Side-chain swaps in a minibinder for a Terrabacteria degradation protein

The target, a degradation protein from the Terrabacteria group: MMGQAVDTRSLPVMPFGPFTLRPFAGDQLMLVRVEAPAGAKTPAHAHPHEQMCLVISGRLRFRIGDEERVLGPFEAIHIPSGMEHEAEALEAVVFYDIFHPVREDYLERLAASDECA

The starting binder: MSELLKYIFDNPDFSKEEIEELLKELKKEMEKLKKKKKEAKGNEEEEFLYDFYYMNYKATYYYRRRKKKKQ

Predicted structure:
Amino acid sequence: MMGQAVDTRSLPVMPFGPFTLRPFAGDQLMLVRVEAPAGAKTPAHAHPHEQMCLVISGRLRFRIGDEERVLGPFEAIHIPSGMEHEAEALEAVVFYDIFHPVREDYLERLAASDECA
Amino acid sequence: MSELLKYIFDNPDFSKEEIEELLKELKKEMEKLKKKKKEAKGNEEEEFLYDFYYMNYKATYYYRRRKKKKQ
Repeated sequence: MMGQAVDTRSLPVMPFGPFTLRPFAGDQLMLVRVEAPAGAKTPAHAHPHEQMCLVISGRLRFRIGDEERVLGPFEAIHIPSGMEHEAEALEAVVFYDIFHPVREDYLERLAASDECA
Repeated sequence: MSELLKYIFDNPDFSKEEIEELLKELKKEMEKLKKKKKEAKGNEEEEFLYDFYYMNYKATYYYRRRKKKKQ
């Protein structure tokens, strides 16, 4: 059986504060296209999901534990399970988050927004 | 990071009973955050902050529920 193919730029939007998320889930992995304006930031947080972040355009600042990195286009960072981190868009950004396992909270919120259709 | 989340990350090998109690506590925290988000209506920054923590707890809730099913 052929896997599902999508254009991630056309996926349904899950708005999340200043961030625009477009999740695409397999069984175990989730890919999320994210767009945000300059100044968008998350609070410091942790989750049990293993994560990677790949920047496509713009500059995204990460703080992980005591370390800080600024990611530009095509740079990526690995966030181990349970590792506290935070992110800030230093300019308008497009990046992808990859999660294992899938973020079921994102799927639930996205499904709720589609119920009226 | 809340004491509940720190406890979760410091103790990865929970028993089935511990997971059940953990799920109850996570849900309790989620309801508190949902209420705070509602009370913060009109303050976009605060509203996002509470919504972010709410979703973070919900993500953890589903993660632990998934592991409970695999035990």

Every structure and every effect on binding described here comes from computation, not experiment.

Problem: Is Y62->F predicted to be neutral for binding?

Solution: Yes, neutral. On binder helix 3, Y62 lies against target E104, D105 and E108 and hydrogen-bonds to E108. Phenylalanine loses the bond but keeps the packing, so the hydroxyl seems dispensable. The starting binder remains the working design.

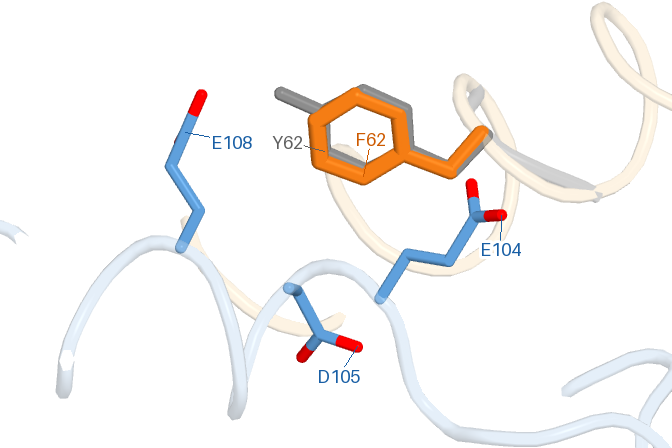
Y62->F beside target E104, D105 and E108, with the old side chain gray, the new one orange and target residues blue. Throughout, dashed lines are the polar contacts of just the one model drawn; only those that persist from model to model count as bonds in the text.

Problem: Does F48->Y enhance predicted binding?

Solution: No, it is essentially unaltered. F48, early in binder helix 3, rests on target F16, G17, P18 and F19. Tyrosine trades F19 for P43 and hydrogen-bonds to the target's K41 backbone, apparently an even exchange. The swap is not kept.

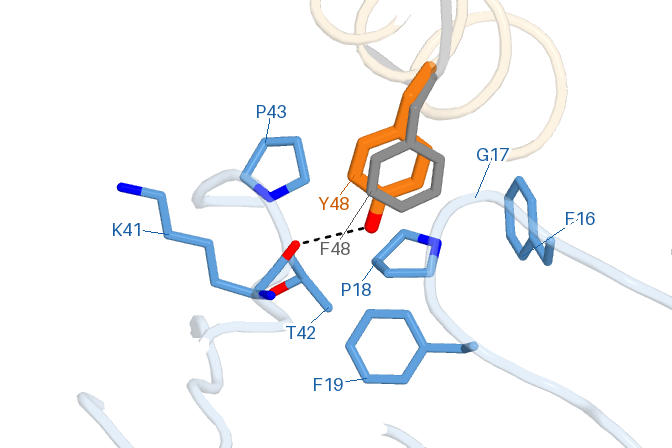
F48->Y with target F16 to F19 and K41 to P43.

Problem: Would ordering F48->Y + F52->L be expected to give me a better binder?

Solution: No, a much worse one. The mutant cannot be placed reliably on the target. Since F48->Y alone was harmless, suspicion falls on losing the binder's F52 ring, which sits among target F16, T42, P43 and H45. Leucine probably fills that space poorly.

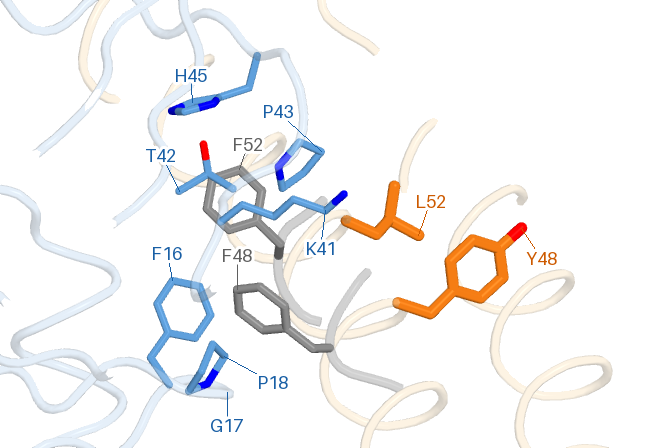
F48->Y + F52->L overlaid on the earlier pose, with target F16, P18, P43 and H45.

Problem: True or false: L49->I + F52->Y + N56->D is predicted to favor binding.

Solution: False; it is predicted to disfavor binding. Along binder helix 3, I49 loses leucine's contact with target P43. Y52 keeps its packing and adds a hydrogen bond to target H45, while D56 still bonds to the target's A46 backbone. Lost packing or the new charge could be responsible.

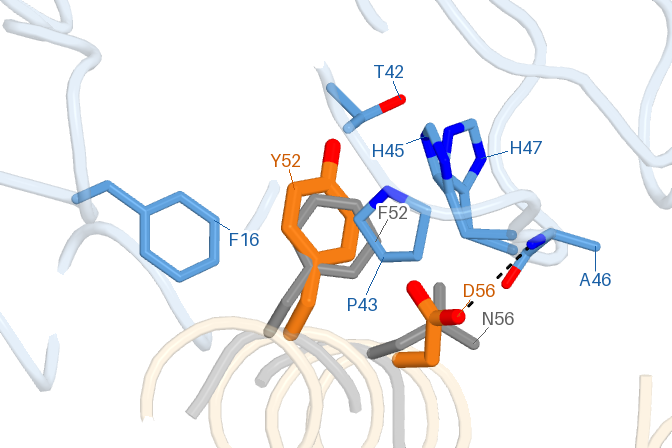
F52->Y + N56->D near target F16, P43, H45 and A46.

Problem: In the model, does F48->W + F52->M + M55->R tighten or loosen the complex?

Solution: It loosens it greatly, leaving no trustworthy arrangement. All three original binder residues touch target F16, and M55 also meets target D105, Y106 and R109. A bulkier ring, a lost ring or a positive charge near R109 could each disrupt this patch.

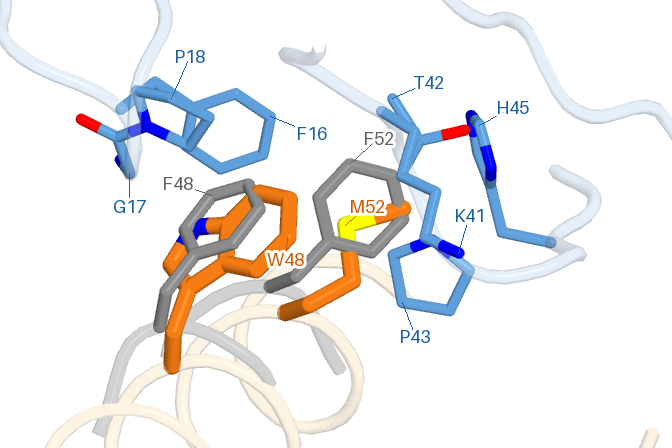
F48->W + F52->M near target F16, P18, P43 and H45.

Problem: Is A59->Y + R65->H a neutral change in predicted binding?

Solution: No, it is strongly detrimental. Binder A59 tucks against target R103 and D105. Tyrosine also reaches target H47, P48 and H49 and takes over binder N56's hydrogen bond to the target's A46 backbone, while binder F9 loses some packing. Position 65 has no stable contact either way, so crowding at 59 is the likelier cause.

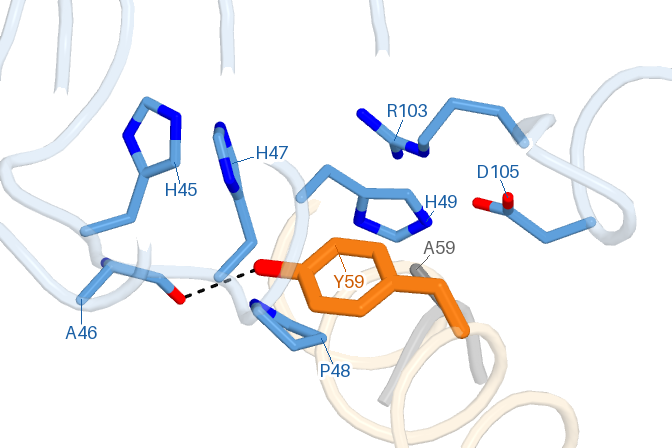
A59->Y among target H45 to H49, R103 and D105.

Problem: Is predicted binding enhanced by M1->L?

Solution: No, it is essentially unaltered. Methionine at the binder's N-terminus only grazes target E84, and leucine brushes target H45, A46 and E84. Such glancing contacts probably contribute little.

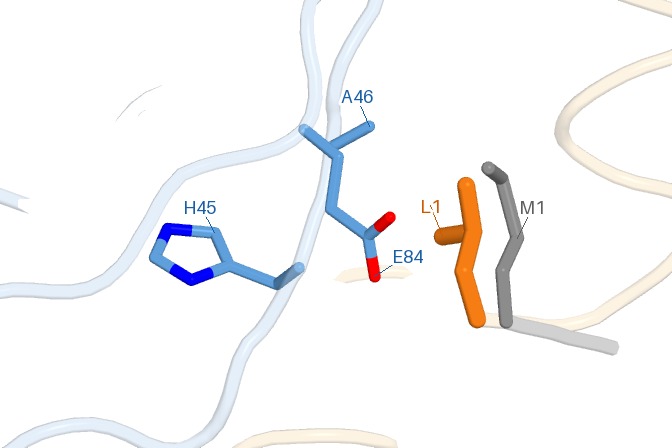
M1->L near target H45, A46 and E84.

Problem: Should I expect a better binder from ordering N56->T + K58->A?

Solution: No, a worse one. Binder helix 3 gives up two polar links: N56's hydrogen bond to the target's A46 backbone and K58's salt bridge to target E108. The shorter replacements hardly reach the target, and binder F9 loses most of its packing too. Any of these losses may matter.

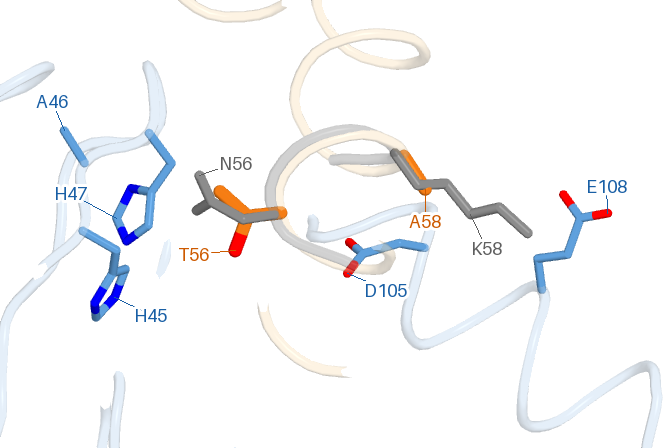
N56->T + K58->A with target A46, H47, D105 and E108.

Problem: True or false: F52->Y + Y62->V + R66->K would favor binding in the model.

Solution: False; modelled binding is about the same. Binder Y52 again bonds to target H45, and K66 preserves arginine's salt bridge to target E104. V62 loses target E108, which pairs with binder R65 instead. Tyrosine thus looks tolerable at 52, pointing to the other swaps in L49->I + F52->Y + N56->D.

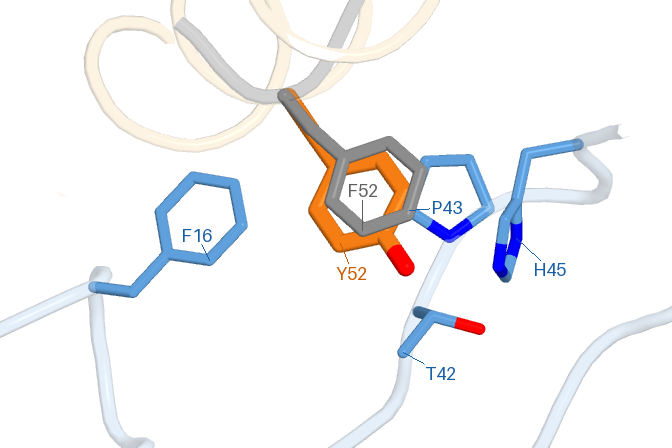
F52->Y with target F16, T42, P43 and H45.

Problem: Does K37->R + F48->L + R65->I tighten or loosen the modelled complex?

Solution: It loosens it severely, and no dependable binding position emerges. On binder helix 2, arginine retains K37's positive charge near target R109, while R65 had no lasting contact to lose. Removing the binder's F48 ring from target F16 to F19 is a plausible cause, though untested alone.

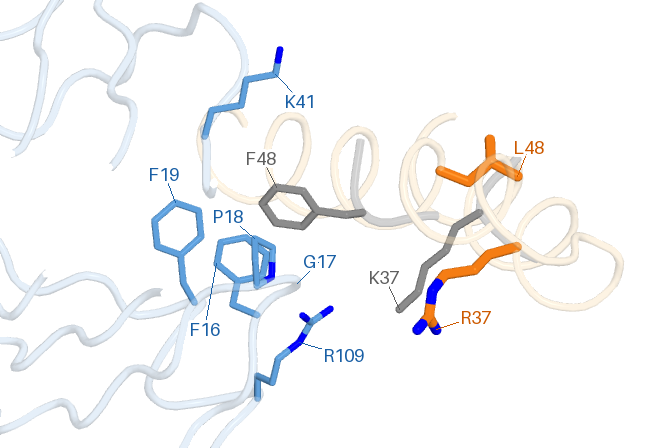
F48->L + K37->R overlaid on the earlier pose, with target F16 to F19, K41 and R109.

Problem: Is F9->M + F48->Y + Y62->F neutral for predicted binding?

Solution: No, it is beneficial, and this mutant becomes the working design. On binder helix 1, M9 touches the same target residues as phenylalanine: A46, H47, P48 and G82. Binder Y48 bonds to the target's K41 backbone, and F62 keeps its packing. Those two swaps were neutral singly, so either flexible methionine fits better or the combination helps.

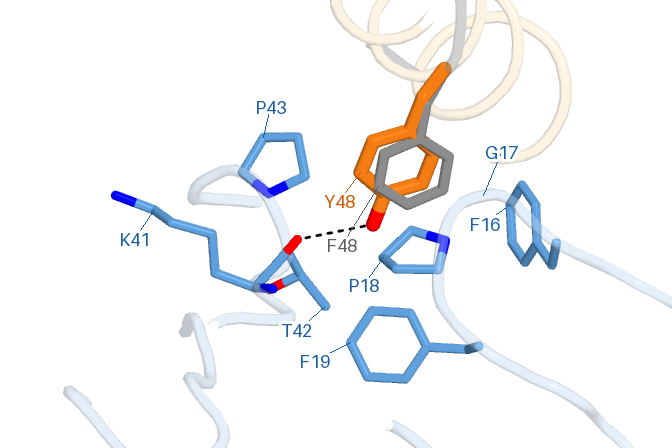
F48->Y beside target F16 to F19 and K41 to P43.

Problem: Does R64->Y enhance binding in the prediction?

Solution: Yes, it is enhanced, and the swap joins the working design. Arginine, late in binder helix 3, had no persistent contact, whereas tyrosine lies against target P48. Aromatic rings pack well on proline, which may explain the gain.

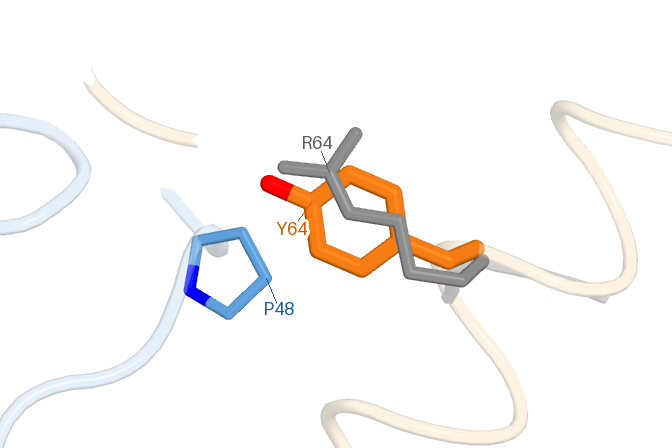
R64->Y beside target P48.

Problem: Would ordering L33->Y give me a better predicted binder than I have now?

Solution: No, an equivalent one. Neither side chain at this position on binder helix 2 engages the target, so the swap has little to act on.

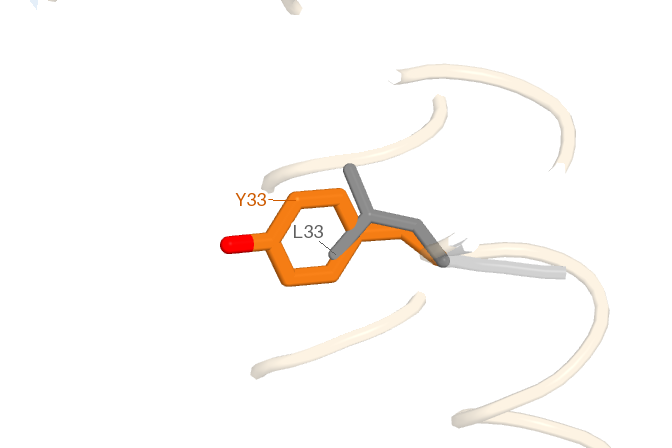
L33->Y, with no target residue near enough to draw.

Problem: True or false: K58->H is expected to favor binding.

Solution: False; predicted binding hardly changes. Binder H58 still touches target D105 and replaces lysine's salt bridge to target E108 with a hydrogen bond. A polar partner for E108 appears to be enough.

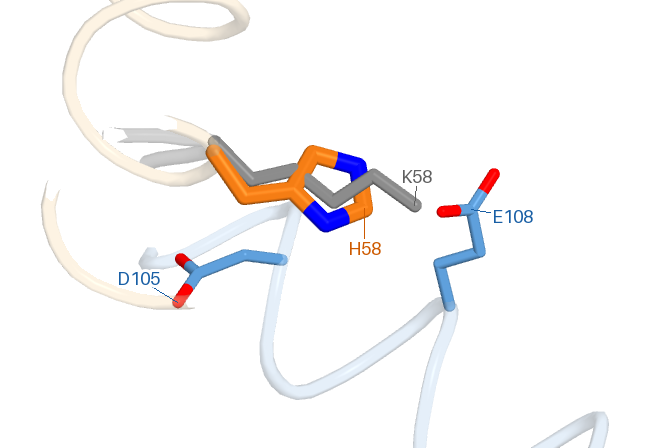
K58->H with target D105 and E108.

Problem: In the model, does F52->I + Y53->R tighten or loosen the complex?

Solution: It loosens it. Binder I52 no longer reaches target H45, R53 gives up tyrosine's contact with target P43, and Y48 loses its bond to the target's K41 backbone. This fits a need for a ring at 52, although arginine may contribute.

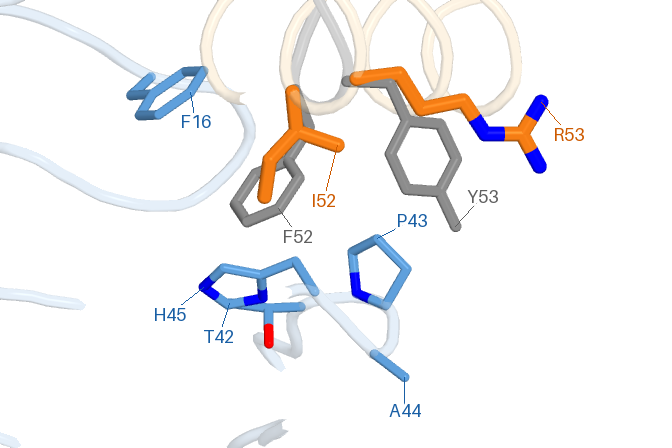
F52->I + Y53->R near target F16 and T42 to H45.

Problem: Is Y53->F + A59->L predicted to be a neutral change?

Solution: Yes, neutral. Binder F53 still rests on target P43. L59 adds target H47 and H49 to alanine's contacts, but binder Y64 leaves target P48. Position 59 seems to have room for leucine, without a net gain.

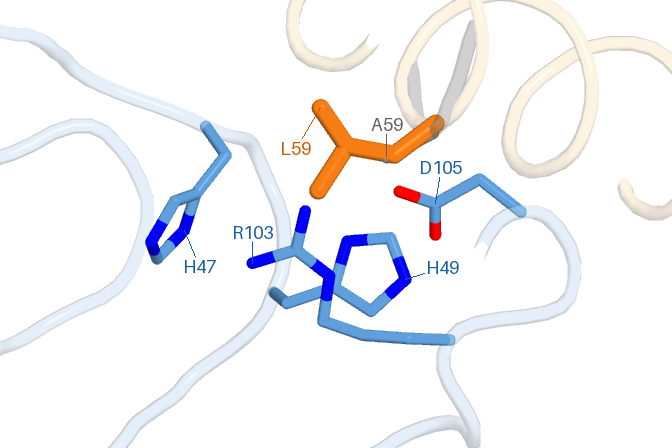
A59->L among target H47, H49, R103 and D105.

Problem: Is modelled binding enhanced by Y53->S + Y57->H?

Solution: Yes, enhanced, and both helix 3 swaps enter the working design. Binder S53 loses the contact with target P43, and position 57 has no stable contact before or after. Binder M1 and M9 gain packing on target A46, but they did so in unimproved mutants too, so the contacts leave this result unexplained.

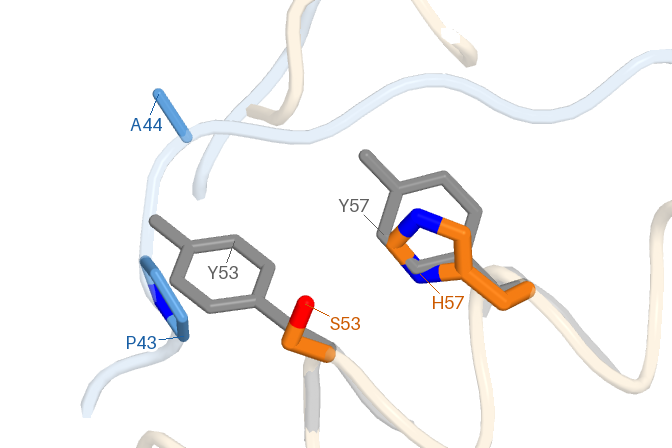
Y53->S + Y57->H near target P43 and A44.

Problem: Would ordering Y48->V + D51->E + R66->M be expected to give me a better binder?

Solution: No, a far worse one. Binder V48 touches only target G17, losing P18, P43 and the K41 backbone bond. M66 forfeits the salt bridge to target E104, while E51 keeps aspartate's bridge to target R109. The missing ring and the missing charge are both suspects.

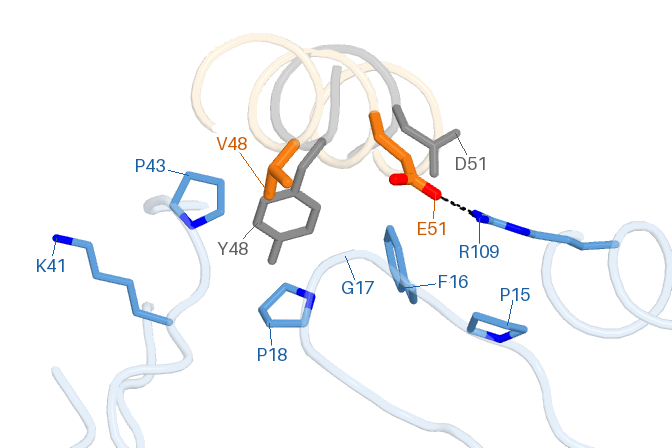
Y48->V + D51->E with target P15 to P18, K41, P43 and R109.

The best design carries F9->M + F48->Y + Y53->S + Y57->H + Y62->F + R64->Y, and is predicted to bind far better than the start, with a confidently modelled interface.

Its sequence: MSELLKYIMDNPDFSKEEIEELLKELKKEMEKLKKKKKEAKGNEEEEYLYDFSYMNHKATYFYYRRKKKKQ

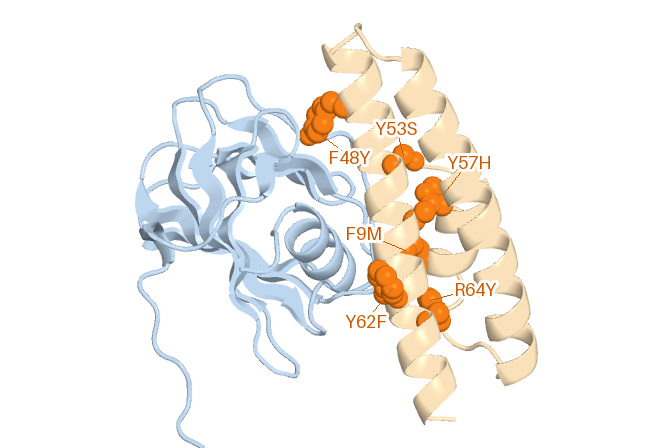
The final complex, with the target pale blue, the binder pale orange and the changed side chains as orange spheres.

The predictions favor an interface carried by binder helix 3, with phenylalanine or tyrosine at 48 and 52 and methionine at 55 covering the target surface around F16, P18, P43 and H45. Every mutant with a non-aromatic residue at 48 or 52 fared worse, though each carried other swaps. Binder M9, T60 and Y63 gather around target P48. Tyrosine at 64 helped, but its contact with that proline does not persist in the final model.

Around this core, the models favor keeping polar partners: binder N56 for the target's A46 backbone, an acid at 51 for target R109, lysine or histidine at 58 for target E108, and arginine or lysine at 66 for target E104. Position 62 needs no hydroxyl, and 53 needs no ring. The predictions argue against losing the rings at 48 and 52, putting a residue as large as tyrosine at 59, or stripping the polar links at 56 and 58 together.